A binder for this site had to solve a problem of mixed chemistry. The target, a DUF4864 domain-containing protein from Spiribacter, presented a surface of helices, strands and loops on which many arginines lay among acidic residues and small nonpolar patches. An arginine offers both a charged tip and a long stem to pack against, so polar and hydrophobic side chains were both plausible partners.

Target sequence: MPYARPLHGLMASVLLTTAAVASEPATPGPDLTAREVVDIQLQALSDNDSPTPDAGIEQVWAFAHPDNRSVTGPLPRFKRMLKGPGYGVLINHASAEIITLDEGRGRALYRVRVRDCDGGFYRFRWRLERASLDAGEAWMTTGVTPARDTGEQML

Starting design, an 88-residue minibinder: MDELRTLKIKTKNGKLLEAFFYIYEEDDDGPYPIALVQIFDEDDDDFENLDDEDVKEVIDVIKSYPEVKEVSKEKLNNLFYDIKVRLR

Predicted complex (target, then binder):
């Protein structure tokens, strides 16, 4: 299911539309909540190769806590992991639902339910912490559990 | 080919842990395969910090498998261990 919209074939419109500024990658920063960081990552993964190949995974990488990066990196290895077993269902998924499990003192935890393009449902736990970065404090992903289907976890 | 394998461990204190092995094929001249290991608490409501005793128990179980050649561990902060397993 493509996430991209056709951008603006209409002429004669004023060139000052806000749509001309959209689609730049998000960066960690103090203006994003933990919930928004999860939503950004899921939206990016749902259209993984727009505007460039693996742009979605690169957005997940951009929000990965430095300690997570030191374990899961370098980026090519991280891409292999996200495309592989346990995480591959996130790539170009059909829809996602975010449920808050905990939000507090610099730590946040979400349950994410993903429907893949084949109709399967998978659950993930998405953990974030505030980190001090060059641009200031930001919410960063510290871990995502691999996919669980309903048969493994609930039954 | 890259693989994901799972080991479920019940600690002496009754915690149910899952260790996920992300197994990478050779990409350099090193002794491969190598697994990146991540450990999670099975409780869906809590993504708890593992204490040093939990991690030690998991590593001891990992070392008991004959295909495991070497295990390295480094604690990065209160929330992260860098655990790598070299396989025969």
């Amino acid at each position: 299911m493509p996430y991209a919209r056709p951008l603006h074939g209409l002429m004669a419109s004023v060139l000052l539309t806000t749509a001309a500024v959209a689609s730049e990658p998000a960066t960690p920063g103090p203006d994003l909540t933990a919930r928004e960081v999860v939503d950004i990552q899921l939206q990016a993964l749902s259209d993984n190769d727009s505007p460039t190949p693996d742009a979605g995974i690169e957005q997940v990488w951009a929000f990965a806590h430095p300690d997570n990066r030191s374990v899961t990196g370098p980026l090519p290895r991280f891409k292999r992991m996200l495309k592989g077993p346990g995480y591959g269902v996130l790539i170009n998924h059909a829809s996602a639902e975010i449920i808050t499990l905990d939000e507090g003192r610099g730590r946040a935890l979400y349950r994410v339910r993903v429907r893949d393009c084949d109709g399967g449902f998978y659950r993930f736990r998405w953990r974030l912490e505030r980190a001090s970065l060059d641009a200031g404090e930001a919410w960063m992903t510290t871990g995502v559990t691999p996919a669980r289907d309903t048969g493994e976890q609930m039954l | 080919m890259d693989e994901l394998r799972t080991l479920k461990i019940k600690t002496k204190n009754g915690k149910l842990l899952e260790a996920f092995f992300y197994i990478y094929e050779e990409d350099d001249d090193g002794p491969y395969p190598i697994a990146l290991v991540q450990i999670f608490d099975e409780d869906d409501d809590d993504f708890e910090n593992l204490d040093d005793e939990d991690v030690k128990e998991v590593i001891d179980v990992i070392k008991s498998y004959p295909e495991v050649k070497e295990v390295s561990k480094e604690k990065l902060n209160n929330l992260f261990y860098d655990i790598k397993v070299r396989l025969r």

All structures and outcomes here came from computation, and none was measured in an experiment. Each step mutated the best design so far, called the baseline, and was compared with it.

## Step 1: F40L and E48I

F40L with E48I left computed binding about level, and the baseline stood. On the binder's third strand, Phe40 had packed against target Val144 and Thr145; in a shifted pose, leucine met target Arg125 instead. Binder loop position 48 went from grazing target Arg127 to having no lasting partner.

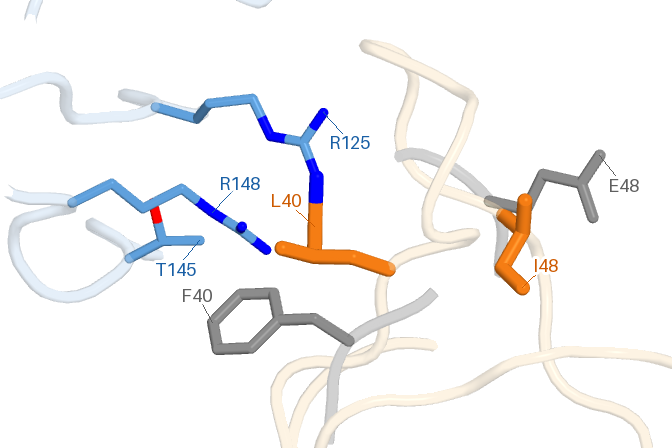
F40L and E48I near target Arg125, Thr145 and Arg148, with the old binder laid onto the new pose, old side chains gray, new ones orange and target residues blue. In every panel, a dashed line is a polar contact in that particular model; the description keeps to bonds found in a majority of the models.

## Step 2: F80P

The calculation favored F80P, which became the baseline. The binder's loop phenylalanine had rested on target Asp67, Asn68 and Thr142, whereas proline only brushed Thr142. The pose shifted, bringing binder Tyr22 onto target Gly84 and Pro85 and giving binder Tyr24 a hydrogen bond to the target's Arg77 backbone. Since position 80 itself lost contact, the benefit may have come from this reseating or a stiffer loop.

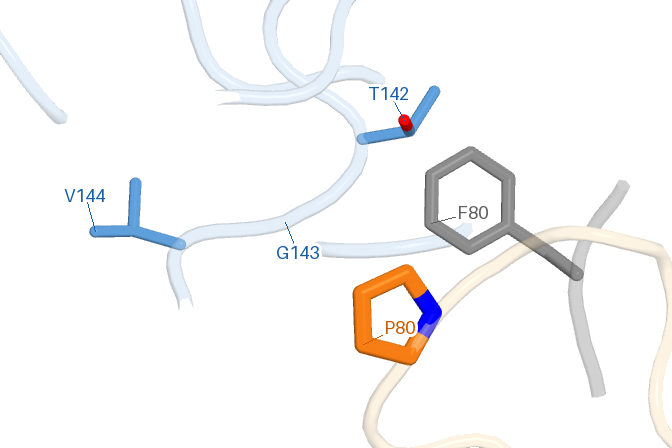
F80P beside target Thr142, Gly143 and Val144, with the old binder laid onto the new pose.

## Step 3: I34K

I34K ranked worse and was dropped. Ile34, on the binder's third strand, had only skimmed target Arg77, and lysine found no stable partner. Binder Tyr24 lost its backbone hydrogen bond and its packing on target Arg80. A positive charge near these arginines may have unsettled the patch.

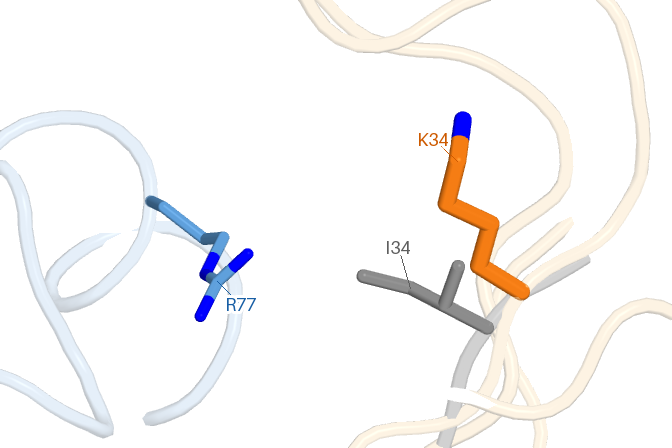
I34K near target Arg77.

## Step 4: Y22R

Computed binding fell sharply with Y22R, and it was discarded. Tyr22, on the binder's second strand, had covered target Met81, Gly84, Pro85 and Tyr87. With arginine, the complex could not be modelled confidently. A flexible, charged chain was probably a poor substitute for a ring on this largely nonpolar patch.

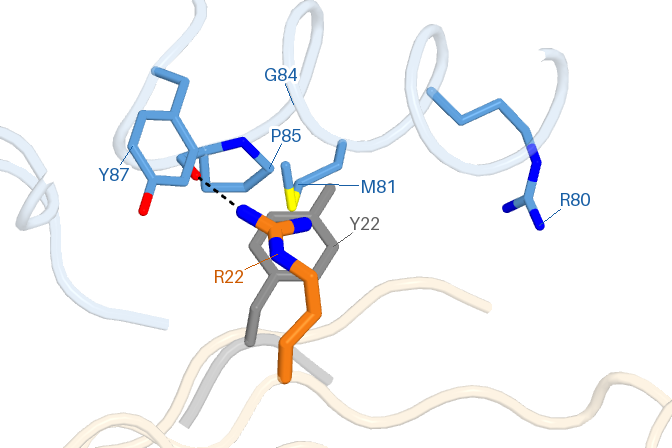
Y22R with target Arg80, Met81, Gly84, Pro85 and Tyr87.

## Step 5: L79E

L79E was strongly disfavored and was not kept. The binder's loop leucine had packed on target Asp67 and Thr142. Glutamate formed salt bridges with target Arg107 and Arg127 but also sat close to target Glu129. Repulsion and lost packing plausibly outweighed the new ion pairs.

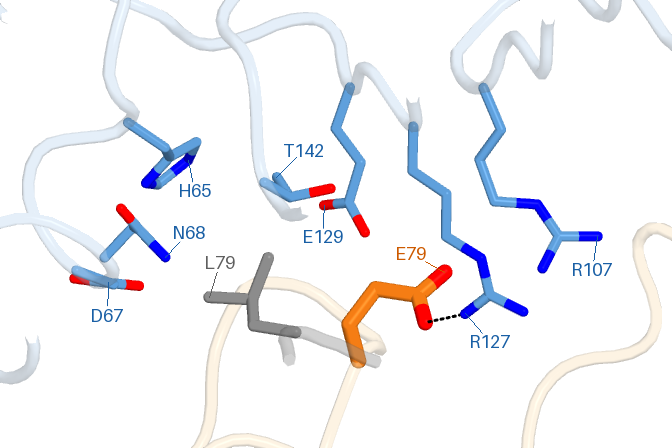
L79E among target Asp67, Arg107, Arg127, Glu129 and Thr142.

## Step 6: Q38E

Q38E lowered computed binding, so the baseline stayed. Gln38, on the binder's third strand, had hydrogen-bonded to target Tyr87 and the backbone of target Val144. Glutamate made only glancing contact with target residues 143 to 145. Although similar in shape, it lacks the amide's hydrogen-bond donor and is costlier to shield from water, which could explain the loss.

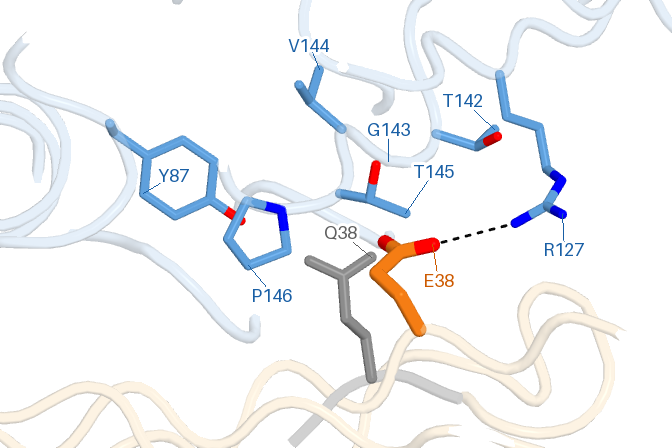
Q38E near target Tyr87, Gly143, Val144 and Thr145.

## Step 7: Y24D

Y24D ranked far worse and was set aside. Tyr24, on the binder's second strand, had lain against target Arg77 and Arg80 while hydrogen-bonding to the Arg77 backbone. Aspartate yielded no reliable pose. Despite its complementary charge, it was presumably too short to replace the ring's packing.

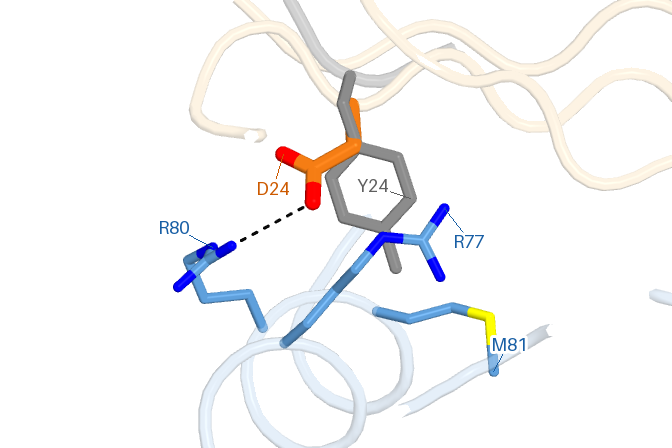
Y24D beside target Arg77, Arg80 and Met81.

## Step 8: Y22S

The calculation disfavored Y22S, leaving the baseline in place. Serine kept none of the tyrosine's contacts, and binder Met1 moved onto target Met81 and Tyr87. The penalty was milder than with arginine, but together the two variants suggested that the ring itself mattered.

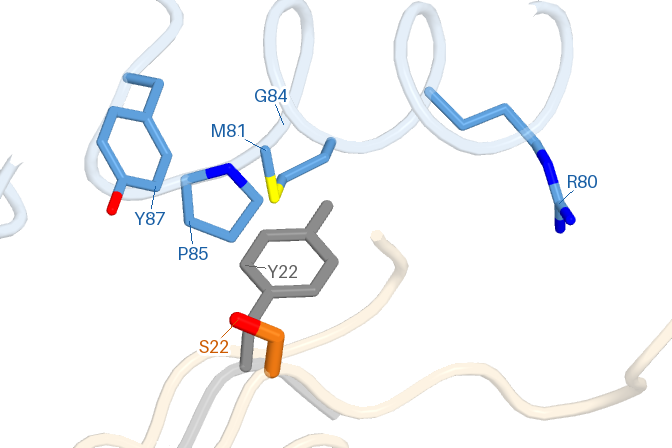
Y22S with target Met81, Gly84, Pro85 and Tyr87.

## Step 9: F47V

With F47V, computed binding dropped steeply, and the mutation was rejected. Phe47, in a binder loop, had packed on target Asp102, Arg107, Ala108 and Leu109, with a backbone hydrogen bond to Asp102. Valine held none of these. The pose moved, and binder Gln38 lost its bond to target Tyr87, suggesting that this baseline relied on the loop as an anchor.

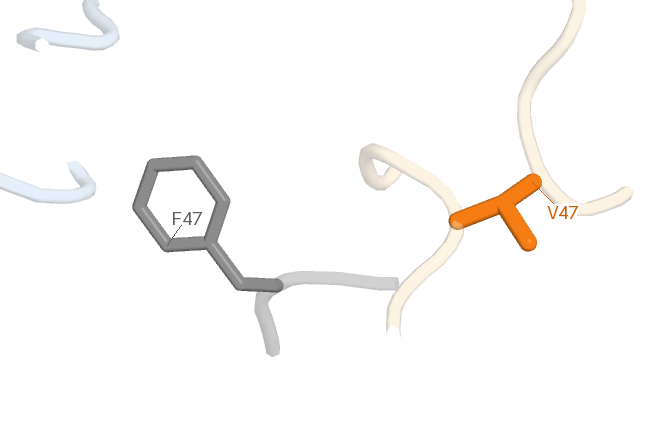
F47V, with the old binder laid onto the new pose and no target residue close enough to be drawn.

## Step 10: D27Q and K73T

D27Q with K73T ranked about the same, and neither was retained. Glutamine gave up the salt bridge from binder loop residue Asp27 to target Arg77, while position 73, on the binder's fourth strand, had no regular partner before or after. The bridge appeared dispensable, though binder Tyr22 and Tyr24 gained contacts that may have compensated.

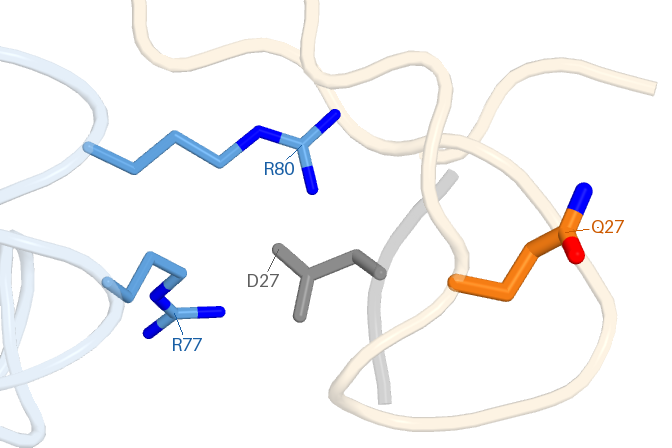
D27Q near target Arg77 and Arg80.

## Step 11: F40W

Computed binding went up with F40W, making it the new baseline. Phenylalanine had by now packed on target Arg125 and Thr145. Tryptophan kept both and extended to target Leu109, Arg127, Gly143 and Val144. Its broader ring probably filled space between the arginine stems and the neighboring strand that smaller side chains had left open.

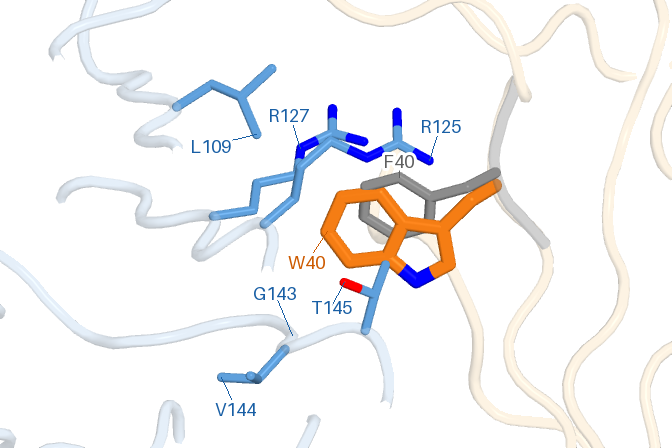
F40W against target Leu109, Arg125, Arg127, Gly143, Val144 and Thr145.

## Step 12: Y24W and E48L

The calculation was indifferent to Y24W with E48L, so the baseline held. Binder Trp24 preserved the tyrosine's packing and backbone hydrogen bond and also reached target Thr72 and Met81. Binder position 48 merely grazed target Arg107 in either form. Another aromatic thus seemed acceptable at 24, although the pair brought no net gain.

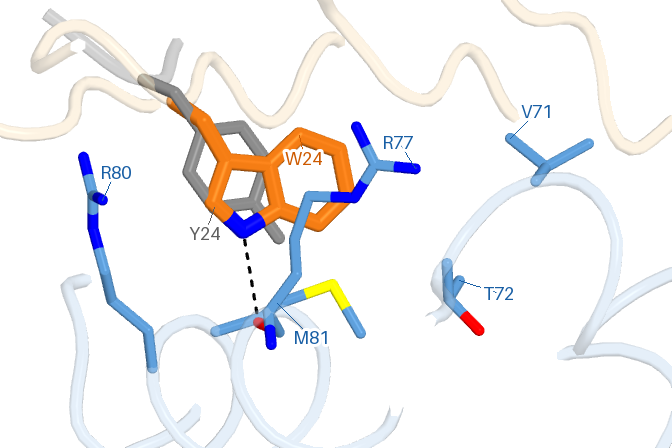
Y24W among target Val71, Thr72, Arg77, Arg80 and Met81.

## Step 13: F47V

F47V, now alongside Trp40, left the ranking essentially unchanged and was not adopted. Unlike in step 9, valine kept the backbone hydrogen bond to target Asp102 and the packing on Asp102, Arg107, Ala108 and Leu109. Binder Trp40 may have steadied the region enough for a smaller hydrophobic residue to serve.

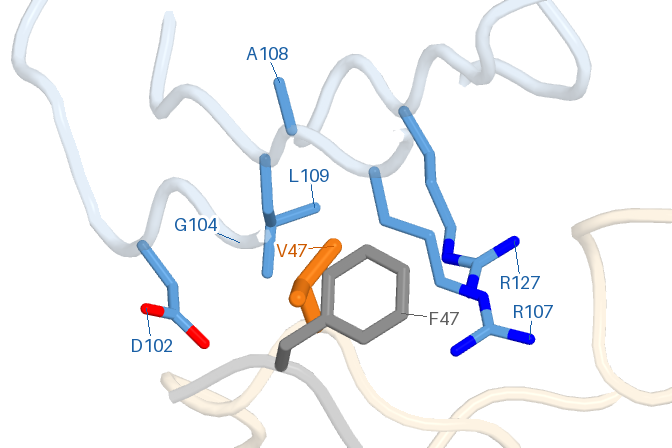
F47V with target Asp102, Arg107, Ala108, Leu109 and Arg127.

## Step 14: F47N

F47N ranked worse and was abandoned. Asparagine lost the phenylalanine's packing and made only a backbone hydrogen bond to target Arg107, while binder Tyr22 slipped off target Gly84 and Pro85. In this baseline, a small polar residue apparently could not hold the loop as valine had.

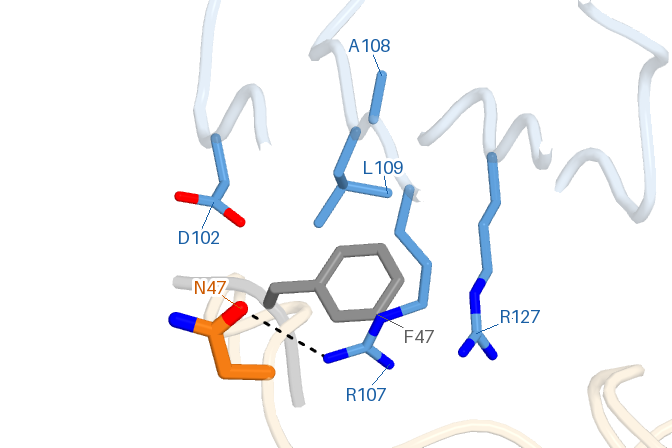
F47N near target Asp102, Arg107, Ala108, Leu109 and Arg127.

## Step 15: N78L and K84E

Together, N78L and K84E were favored by the calculation and entered the baseline. Binder loop residue Asn78 had hardly met target Glu129, whereas leucine packed on target His65 and Asp67. On the binder's fifth strand, Lys84 had sat near the like charge of target Arg77, and glutamate turned this into a salt bridge. Both changes made chemical sense, but neither was tested alone. Meanwhile, binder Phe47 lost its hydrogen bond to target Asp102.

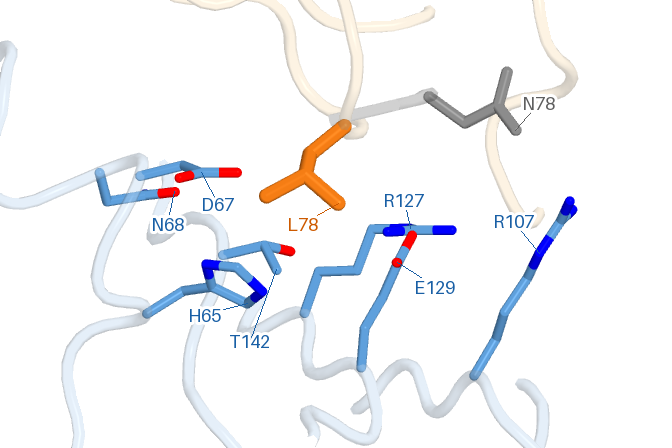
N78L with target His65, Asp67, Asn68 and Glu129.

## Step 16: D46N and F47H

D46N with F47H made no clear difference to computed binding and was not carried forward. Asparagine removed both binder Asp46's salt bridge with target Arg127 and its proximity to the like charge of target Asp102. Binder Phe47 had by then only skimmed Arg127; histidine packed on both residues and hydrogen-bonded to Asp102. Gains and losses may have cancelled, as binder Leu78 also lost its packing.

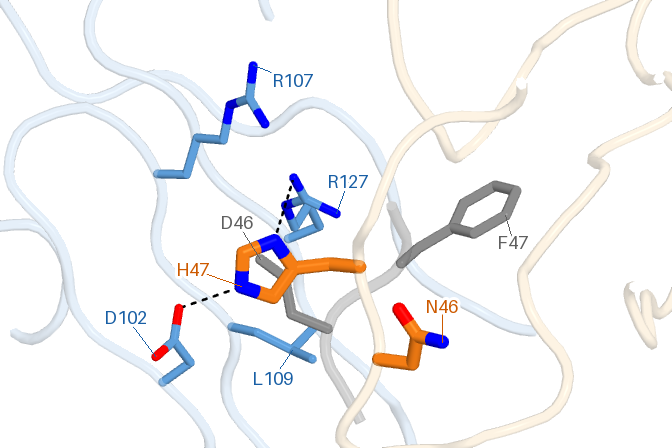
D46N and F47H near target Asp102, Arg107, Leu109 and Arg127.

## Step 17: F47V and R88K

F47V with R88K ranked level with the baseline, which was kept. Valine exchanged a light touch on target Arg127 for a backbone hydrogen bond to target Arg107. The binder's terminal residue 88 had no persistent target contact in either form. With Phe47 already so little engaged, there was probably little to lose.

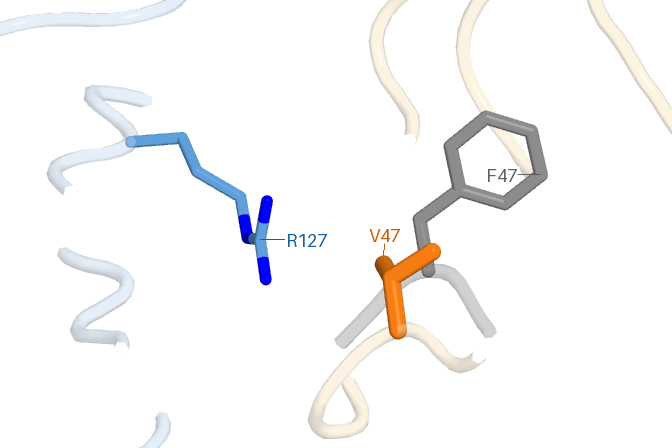
F47V near target Arg127.

## The resulting design

The best design overall came from step 15 and carried F40W, N78L, F80P and K84E. It ranked far better than the start, with a confidently predicted interface.

Final sequence: MDELRTLKIKTKNGKLLEAFFYIYEEDDDGPYPIALVQIWDEDDDDFENLDDEDVKEVIDVIKSYPEVKEVSKEKLNLLPYDIEVRLR

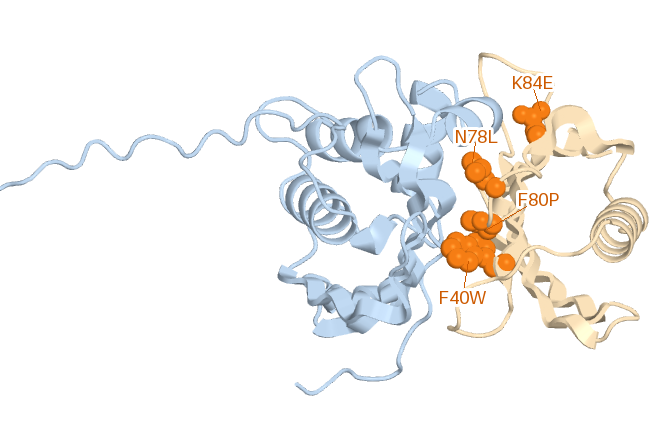
The final complex, with the target pale blue, the binder pale orange and side chains that differ from the start as orange spheres.

## What the target wanted

The predictions favored an aromatic core on the binder's strands: Tyr22 over target Met81, Gly84 and Pro85, a large ring at 24 against target Arg77 and Arg80, and Trp40 between target Arg125, Arg127 and residues 143 to 145. Beside these, binder position 38 was better served by a neutral amide than an acid.

In the binder's loops, they favored leucine at 79, proline at 80 and, as a pair, Leu78 with the strand residue Glu84. Position 47 depended on context: phenylalanine suited every baseline, valine was tolerated only once Trp40 was present, and asparagine was disfavored where tried.

The changes to avoid were small or charged replacements for the binder's rings at 22 and 24, lysine at 34, and glutamate at 38 or 79. Acidic residues paired with target arginines around the modelled interface, but where an acid displaced packing or hydrogen bonds, predicted binding went down.